# Nanobody mutations against a Myxococcaceae acyl carrier protein

The site on this Myxococcaceae acyl carrier protein posed a mixed chemical problem. Small hydrophobic side chains lay beside acidic ones on a helix and its neighbouring loops, so a binder had to cover nonpolar surface without stranding charged groups.

Target sequence: MKTSRVTETLLISLHALGHAPGSVSLITHLQDELGIDSIETVELAATVCGRLGLPPHLAPDVRNVHTVAELAARIEPLLARDSHLAVAAGSP

Starting nanobody: QVQLVESGGGSVQAGGSLRLSCAASGSISSDYYAGWYRQAPGKQRELVAAIVGDGGTDYADFVKGRFTISRDNAKNTVYLQMNSLKPEDTAVYYCKALDLVRVFRGEGGRYWGQGTQVTVSS

Backbone model:
């Protein structure tokens, strides 16, 4: 399966929380299947964003996020905006 | 350094009330997320109530309106008012707090209290 950098980082972060990679998919429900509550969802989002190098003011709104894919979808657009900012600040 | 100090646990009869307190000491942002968890013997730790964002609250289904979470920002203290207690509420109750700026920066920001015992006898 081909995964985005966001999805890969999210899966790594979920593994660190004790959720084996073989037990998690994009359609897995965070609360109903993994027991990840509302505080933990906010924490997970912040952790993933930080691991991706995003600025703190770009934190995603995670209200009504239910699945792994939905959380990833909230974070993906932030990478696009940060990529524009990162290109302006520094080049290779 | 942040420490969470829990208090207010104890023993009560069914139908009684307790108020748990979680005082945060040290350098934590004034806009922190907090919640109460509980763990009964042989069971997994579970969320009881949470303060999320701008005054939003979340309660586990088993609470059924019996508990209320609140925060006193001047004292950096989070409370759990527990009414109409039942024997199945017997557990160790833990406070958790998140400083999201620190979490975002990879600088920790995840804090747990030591736990306080709540025992409800029939």
């Amino acid at each position: 399966m081909k995964t985005s950098r966001v999805t890969e980082t999210l899966l790594i972060s979920l593994h660190a929380l004790g959720h084996a990679p073989g037990s998690v998919s994009l359609i897995t429900h965070l609360q109903d299947e993994l027991g990840i509550d509302s505080i933990e969802t906010v924490e997970l989002a912040a952790t993933v964003c930080g691991r991706l190098g995003l600025p703190p003011h770009l934190a995603p709104d995670v209200r009504n996020v239910h699945t792994v894919a939905e959380l990833a979808a909230r974070i993906e657009p932030l990478l696009a905006r940060d990529s524009h900012l990162a290109v302006a600040a520094g080049s290779p | 350094q942040v420490q969470l100090v829990e208090s207010g646990g104890g023993s009560v009869q069914a139908g009684g009330s307790l108020r748990l307190s979680c005082a945060a000491s040290g350098s934590i942002s004034s806009d922190y997320y907090a919640g109460w968890y509980r763990q009964a013997p042989g069971k997994q730790r579970e969320l009881v109530a949470a303060i999320v964002g701008d005054g939003g609250t979340d309660y586990a289904d088993f609470v059924k309106g019996r508990f209320t979470i609140s925060r006193d920002n001047a004292k950096n203290t989070v409370y759990l008012q527990m009414n109409s207690l039942k024997p199945e509420d017997t557990a160790v109750y833990y406070c958790k707090a998140l400083d999201l700026v620190r979490v975002f920066r990879g600088e920790g920001g995840r804090y747990w209290g030591q736990g306080t015992q709540v025992t409800v006898s029939s």

Numbering is sequential along each chain, not by an antibody scheme. All structures and effects were computed, by comparing predicted interfaces, and none was measured. Each variant was built on the running best and compared with it, beginning with the starting nanobody.

## F104→L and R110→V

In the binder's CDR3, F104 lay against target A46, C49, G50, P55, P56 and A59, while R110 formed a salt bridge with E43 and a hydrogen bond to T47. The pair of mutations was predicted to be tolerated, with little change, and was not kept.

L104 reached only target A46, C49 and P56, V110 rested against E43, and binder L98 picked up target V42. Neither the ring nor the salt bridge appeared indispensable.

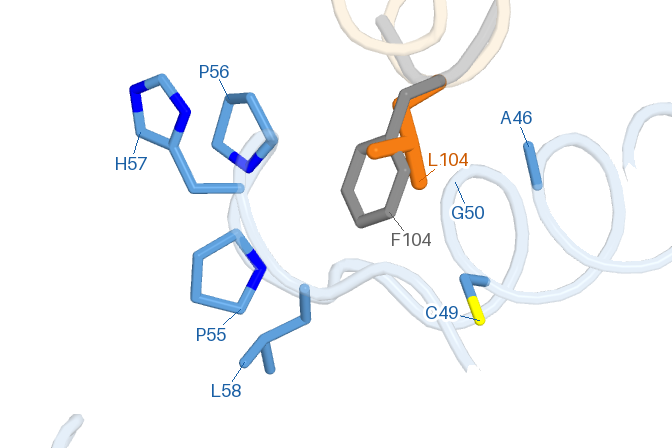
F104→L beside target A46, C49 and P56, with the old side chain gray, the new one orange and target residues blue. In every panel, a dashed line is a polar contact in that particular model; only those that persist from model to model count as bonds in the text.

## L100→R and F104→Y

Binder L100, also in CDR3, touched target V42, and F104 covered the patch from A46 to A59. This variant was predicted to bind better and became the running best.

R100 met target A59 and hydrogen-bonded to the P56 backbone. Y104 lay along C49, G50, L54 and P56 and bonded to the L54 backbone. Exposed loop backbone suits hydrogen-bond donors, which may explain the gain, though neither mutation could be credited alone.

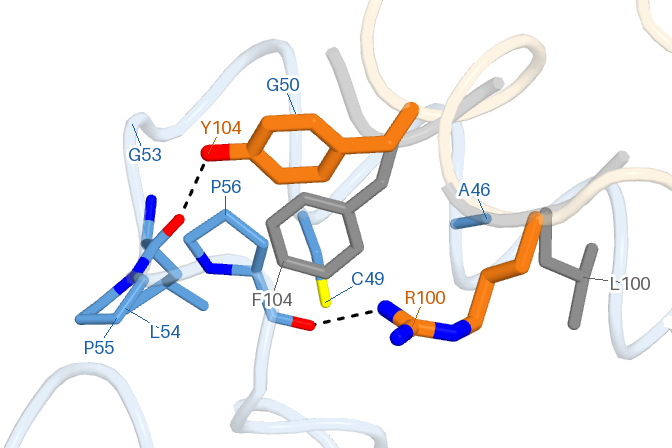
F104→Y and L100→R near target C49, G50, L54 and P56.

## D58→T and R110→P

D58 in the binder's CDR2 hydrogen-bonded to target S38, and R110 paired with target E43. Predicted affinity fell, and both mutations were dropped.

T58 only grazed S38, and P110 touched E43 without a salt bridge. Since R110 had been replaced before without net cost, the lost S38 bond was a plausible cause, although proline might also have strained the loop.

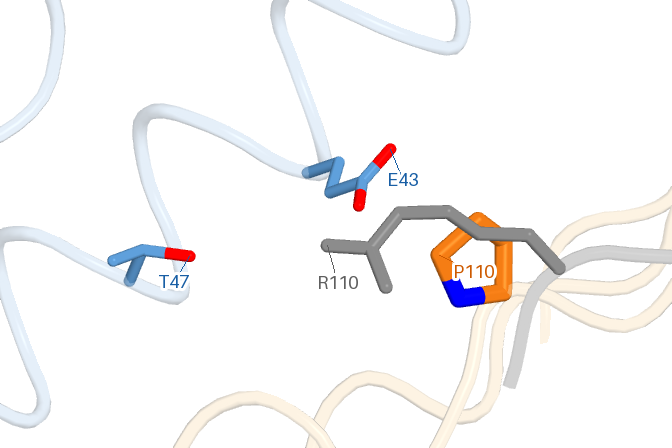
R110→P beside target E43 and T47.

## G35→L

G35 in the binder's CDR1 barely reached target I39. Leucine there was predicted to be severely damaging and was discarded.

No reliable binding arrangement emerged. Glycine probably left room for I39 that a large side chain would have filled.

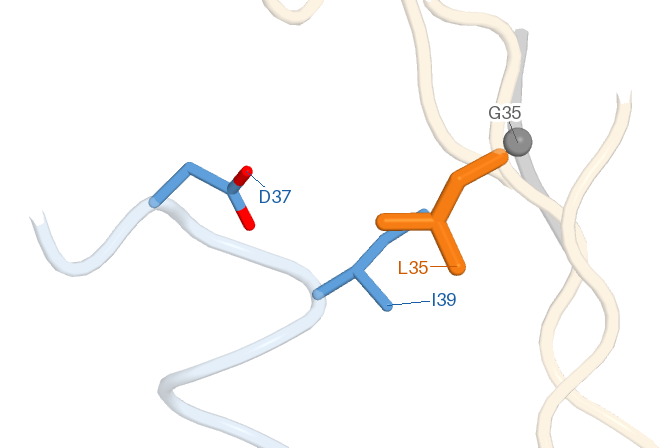
G35→L laid onto the earlier design's pose, near target D37 and I39.

## G35→L and Y104→F

Binder G35 sat at the edge of target I39, while Y104 contacted C49, G50, L54 and P56 and bonded to the L54 backbone. The variant was predicted to bind far worse and was set aside.

Again the complex could not be modelled with confidence. G35→L had done this alone, so little was learned about removing the tyrosine hydroxyl.

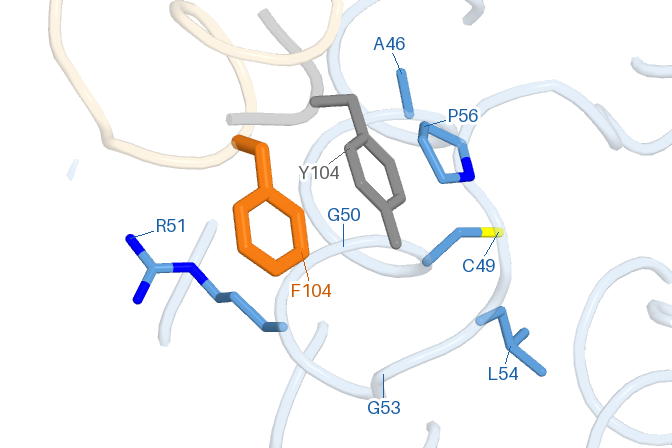
Y104→F near target C49, G50, L54 and P56.

## A50→Y and V103→H

A50 in the binder's CDR2 rested on target I39, and V103 in CDR3 touched E43 and A46. The result was a large predicted loss, leaving the running best unchanged.

Y50 contacted target S38 and I39, and H103 hydrogen-bonded to T47 and the E43 backbone. However, binder V52 lost S38 and V42, and D58 lost its bond to S38. The bulky tyrosine may have pushed CDR2 away, though the histidine's share was unknown.

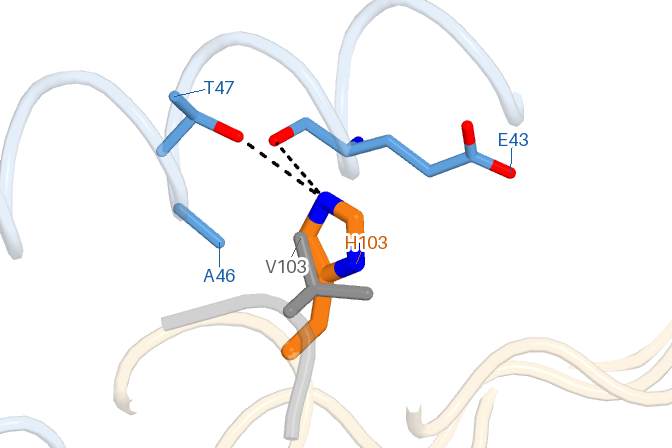
V103→H beside target E43, A46 and T47.

## D58→G

Binder D58 lay against target S38 and hydrogen-bonded to it. With glycine in its place, predicted affinity dropped, so aspartate stayed.

G58 made no lasting contact. Binder V52 also lost target S38 and V42, and V103 lost E43, although R100 gained V42. The aspartate's bond apparently helped hold CDR2 against the helix.

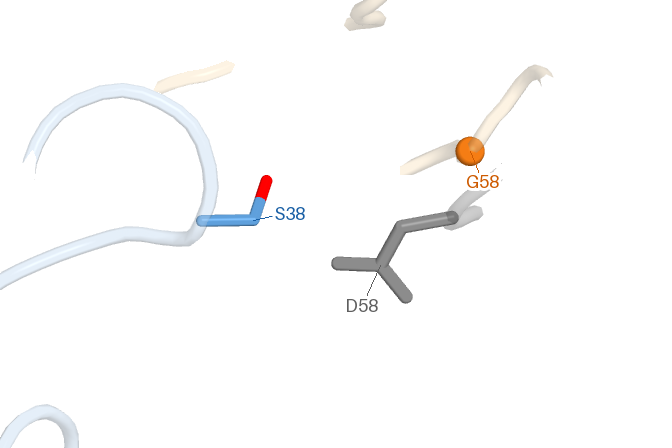
D58→G beside target S38.

## Y104→S

Binder Y104 spanned target C49, G50, L54 and P56, with a hydrogen bond to the L54 backbone. Serine was predicted to be advantageous and was carried forward.

S104 touched just A46 and P56, but binder V101 and R105 now met target P56 too, while V52 lost V42 and V103 lost E43. A smaller side chain may have let CDR3 settle closer around the proline.

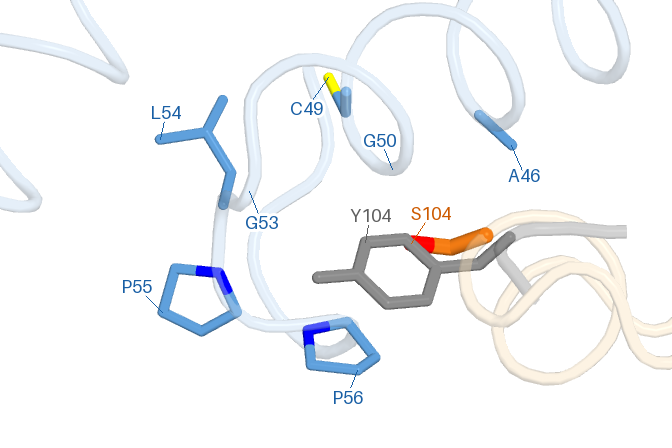
Y104→S near target A46, G50, L54 and P56.

## L98→M and R100→F

In CDR3, binder L98 lay on target V42 and E43. R100 touched V42, A46 and A59 and bonded to the backbone of P56 and H57. Predicted affinity fell steeply, and the pair was not kept.

With no dependable pose, contacts could not explain the loss, and it could not be assigned to either mutation.

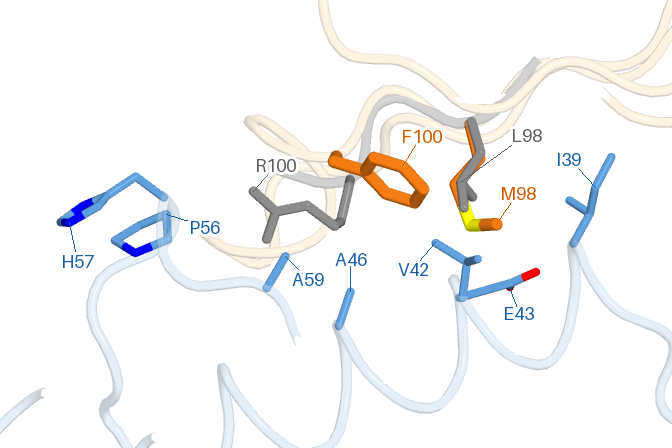
R100→F and L98→M laid onto the earlier design's pose, near target V42, E43, A46 and A59.

## A34→F

A34 in the binder's CDR1 made only marginal contact with target I39. Phenylalanine brought a predicted gain and joined the running best.

F34 was just as marginal to I39, so the contacts did not explain the result. An effect on the nanobody's internal packing was one possibility.

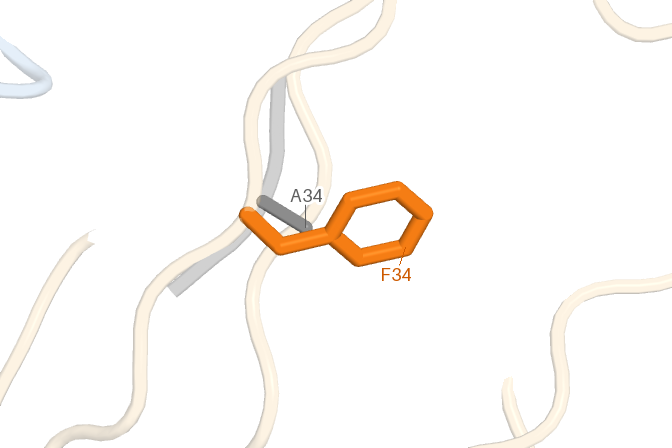
A34→F, with no target residue close enough to be drawn.

## R100→N

Binder R100 contacted target V42 and A59 and hydrogen-bonded to the P56 and H57 backbone. The asparagine variant was predicted to bind worse and was dropped.

N100 merely brushed V42, A46, P56 and A59. It seemed too short to reach the backbone and too polar to cover the hydrophobic surface instead.

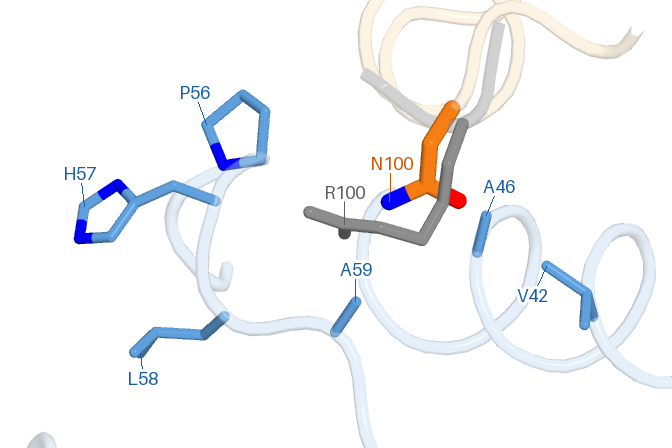
R100→N near target V42, A46, P56, H57 and A59.

## Y33→M

Y33 in the binder's CDR1 packed against target V42. Methionine was predicted to be damaging, so tyrosine remained.

M33 touched both I39 and V42, yet binder R100 lost its bond to the P56 backbone and S104 lost target A46. The rigid ring may have supported neighbouring loops better than a flexible chain could.

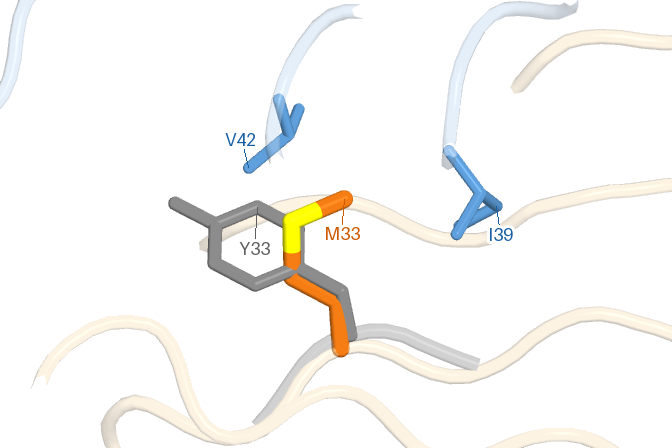
Y33→M beside target I39 and V42.

## R100→F and S104→N

Binder R100 touched target V42 and A59 and bonded to the P56 and H57 backbone, while S104 touched A46. Predicted affinity rose, and this variant became the running best.

F100 spread across target V42, A45, A46, A59 and P60, a nonpolar patch suited to an aromatic ring. N104 met G50 and P56 and restored a hydrogen bond to the L54 backbone. Either or both could have contributed. Because F100 was acceptable here, the earlier loss with L98→M pointed toward the methionine, although positions 34 and 104 also differed.

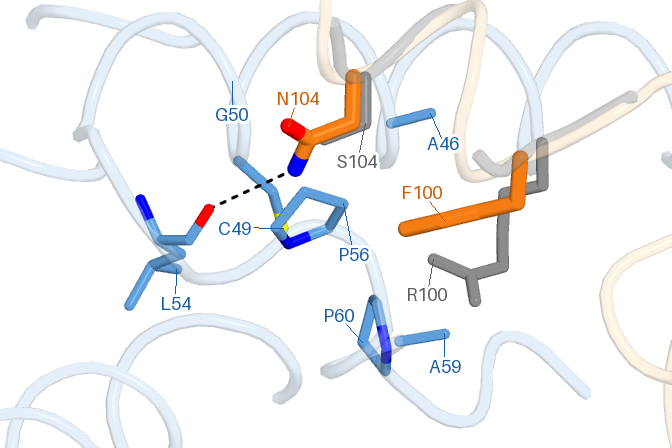
R100→F and S104→N near target A46, G50, L54, P56, A59 and P60.

## A50→V

Binder A50 sat against target I39. Valine gave a predicted loss and was not retained.

V50 still touched I39, and binder L98 gained it, but V52 lost target S38 and V42 and D58 lost its bond to S38. The same contacts had vanished in the variant carrying tyrosine at 50, suggesting that added bulk displaced CDR2.

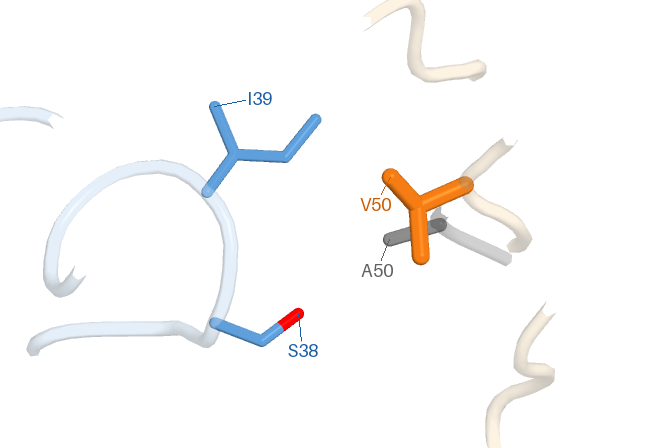
A50→V beside target S38 and I39.

## Y33→A

The ring of binder Y33 rested on target V42. The alanine variant was predicted to bind worse, and the running best stood.

A33 scarcely reached I39. Binder D54 gained a salt bridge to target R63, but V52 lost S38, and both V52 and F100 lost V42. As with methionine, removing the ring seemed to loosen the surrounding contacts.

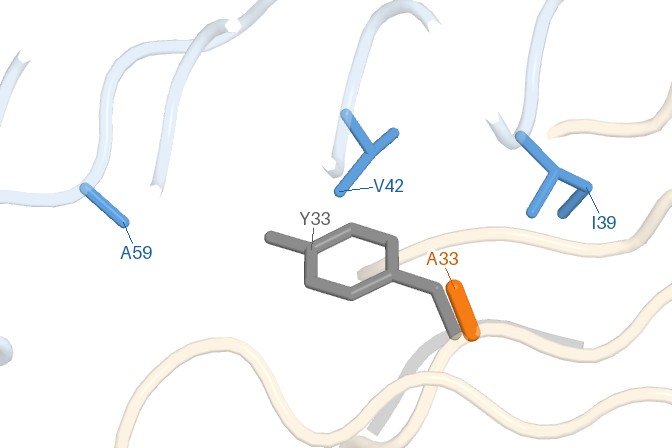
Y33→A near target I39, V42 and A59.

## G35→R and D54→V

Binder G35 lay just within reach of target I39, and D54 in CDR2 made a backbone hydrogen bond with target R63. Together the mutations were predicted to be highly damaging and were discarded.

No trustworthy pose was obtained. Crowding at position 35 would fit the leucine variants, but D54→V was never tested alone.

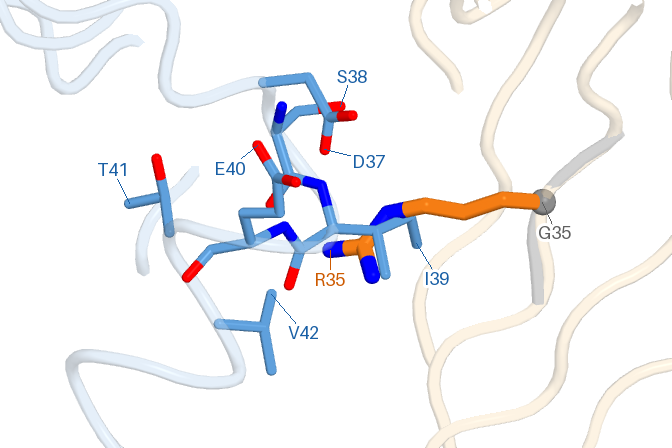
G35→R laid onto the earlier design's pose, near target D37, S38, I39 and V42.

## F100→I

Binder F100 covered target V42, A45, A46, A59 and P60. Predicted affinity fell with isoleucine, so phenylalanine stayed.

I100 retained only A46. Binder V103 gained target T47, but V101 lost H57, N104 lost G50 and R105 lost P56. Hydrophobicity alone appeared insufficient without the ring's breadth.

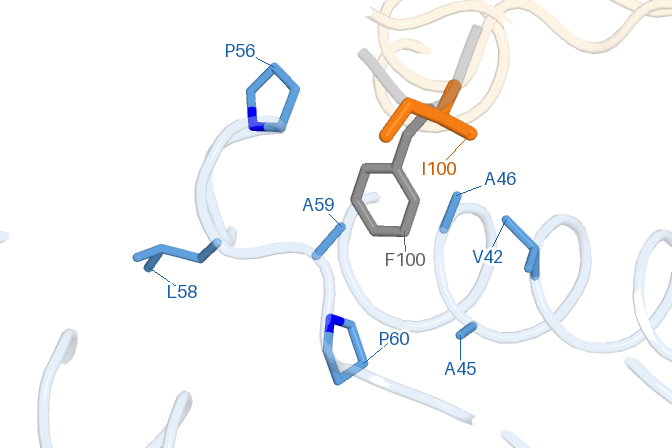
F100→I near target V42, A45, A46, A59 and P60.

## What this target wants from a binder

The best design overall came from the R100→F and S104→N variant. Relative to the start it carried A34→F, L100→F and F104→N, and it was predicted to bind far better, with a confidently modelled interface.

Final nanobody: QVQLVESGGGSVQAGGSLRLSCAASGSISSDYYFGWYRQAPGKQRELVAAIVGDGGTDYADFVKGRFTISRDNAKNTVYLQMNSLKPEDTAVYYCKALDFVRVNRGEGGRYWGQGTQVTVSS

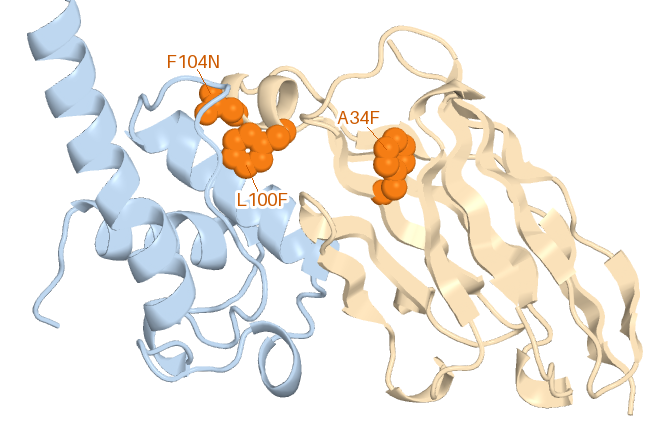
The whole final complex, with the target pale blue, the binder pale orange and side chains that differ from the start as orange spheres.

The predictions favored a far-reaching side chain at binder position 100, especially phenylalanine over the target patch from V42 to P60, paired with a compact polar residue at 104 near the L54 backbone and P56. They also favored the Y33 ring on target V42, the D58 hydrogen bond to target S38, and F34, for reasons the contacts left open. Binder L98 covered target V42 and E43, and K96 and R110 offered positive charge to E43, although R110 appeared replaceable and K96 went untested.

Near target I39, the predictions favored keeping binder G35 and A50 small. They argued against bulk at either position, against removing the Y33 ring or the D58 carboxylate, and against shorter side chains such as asparagine or isoleucine at 100.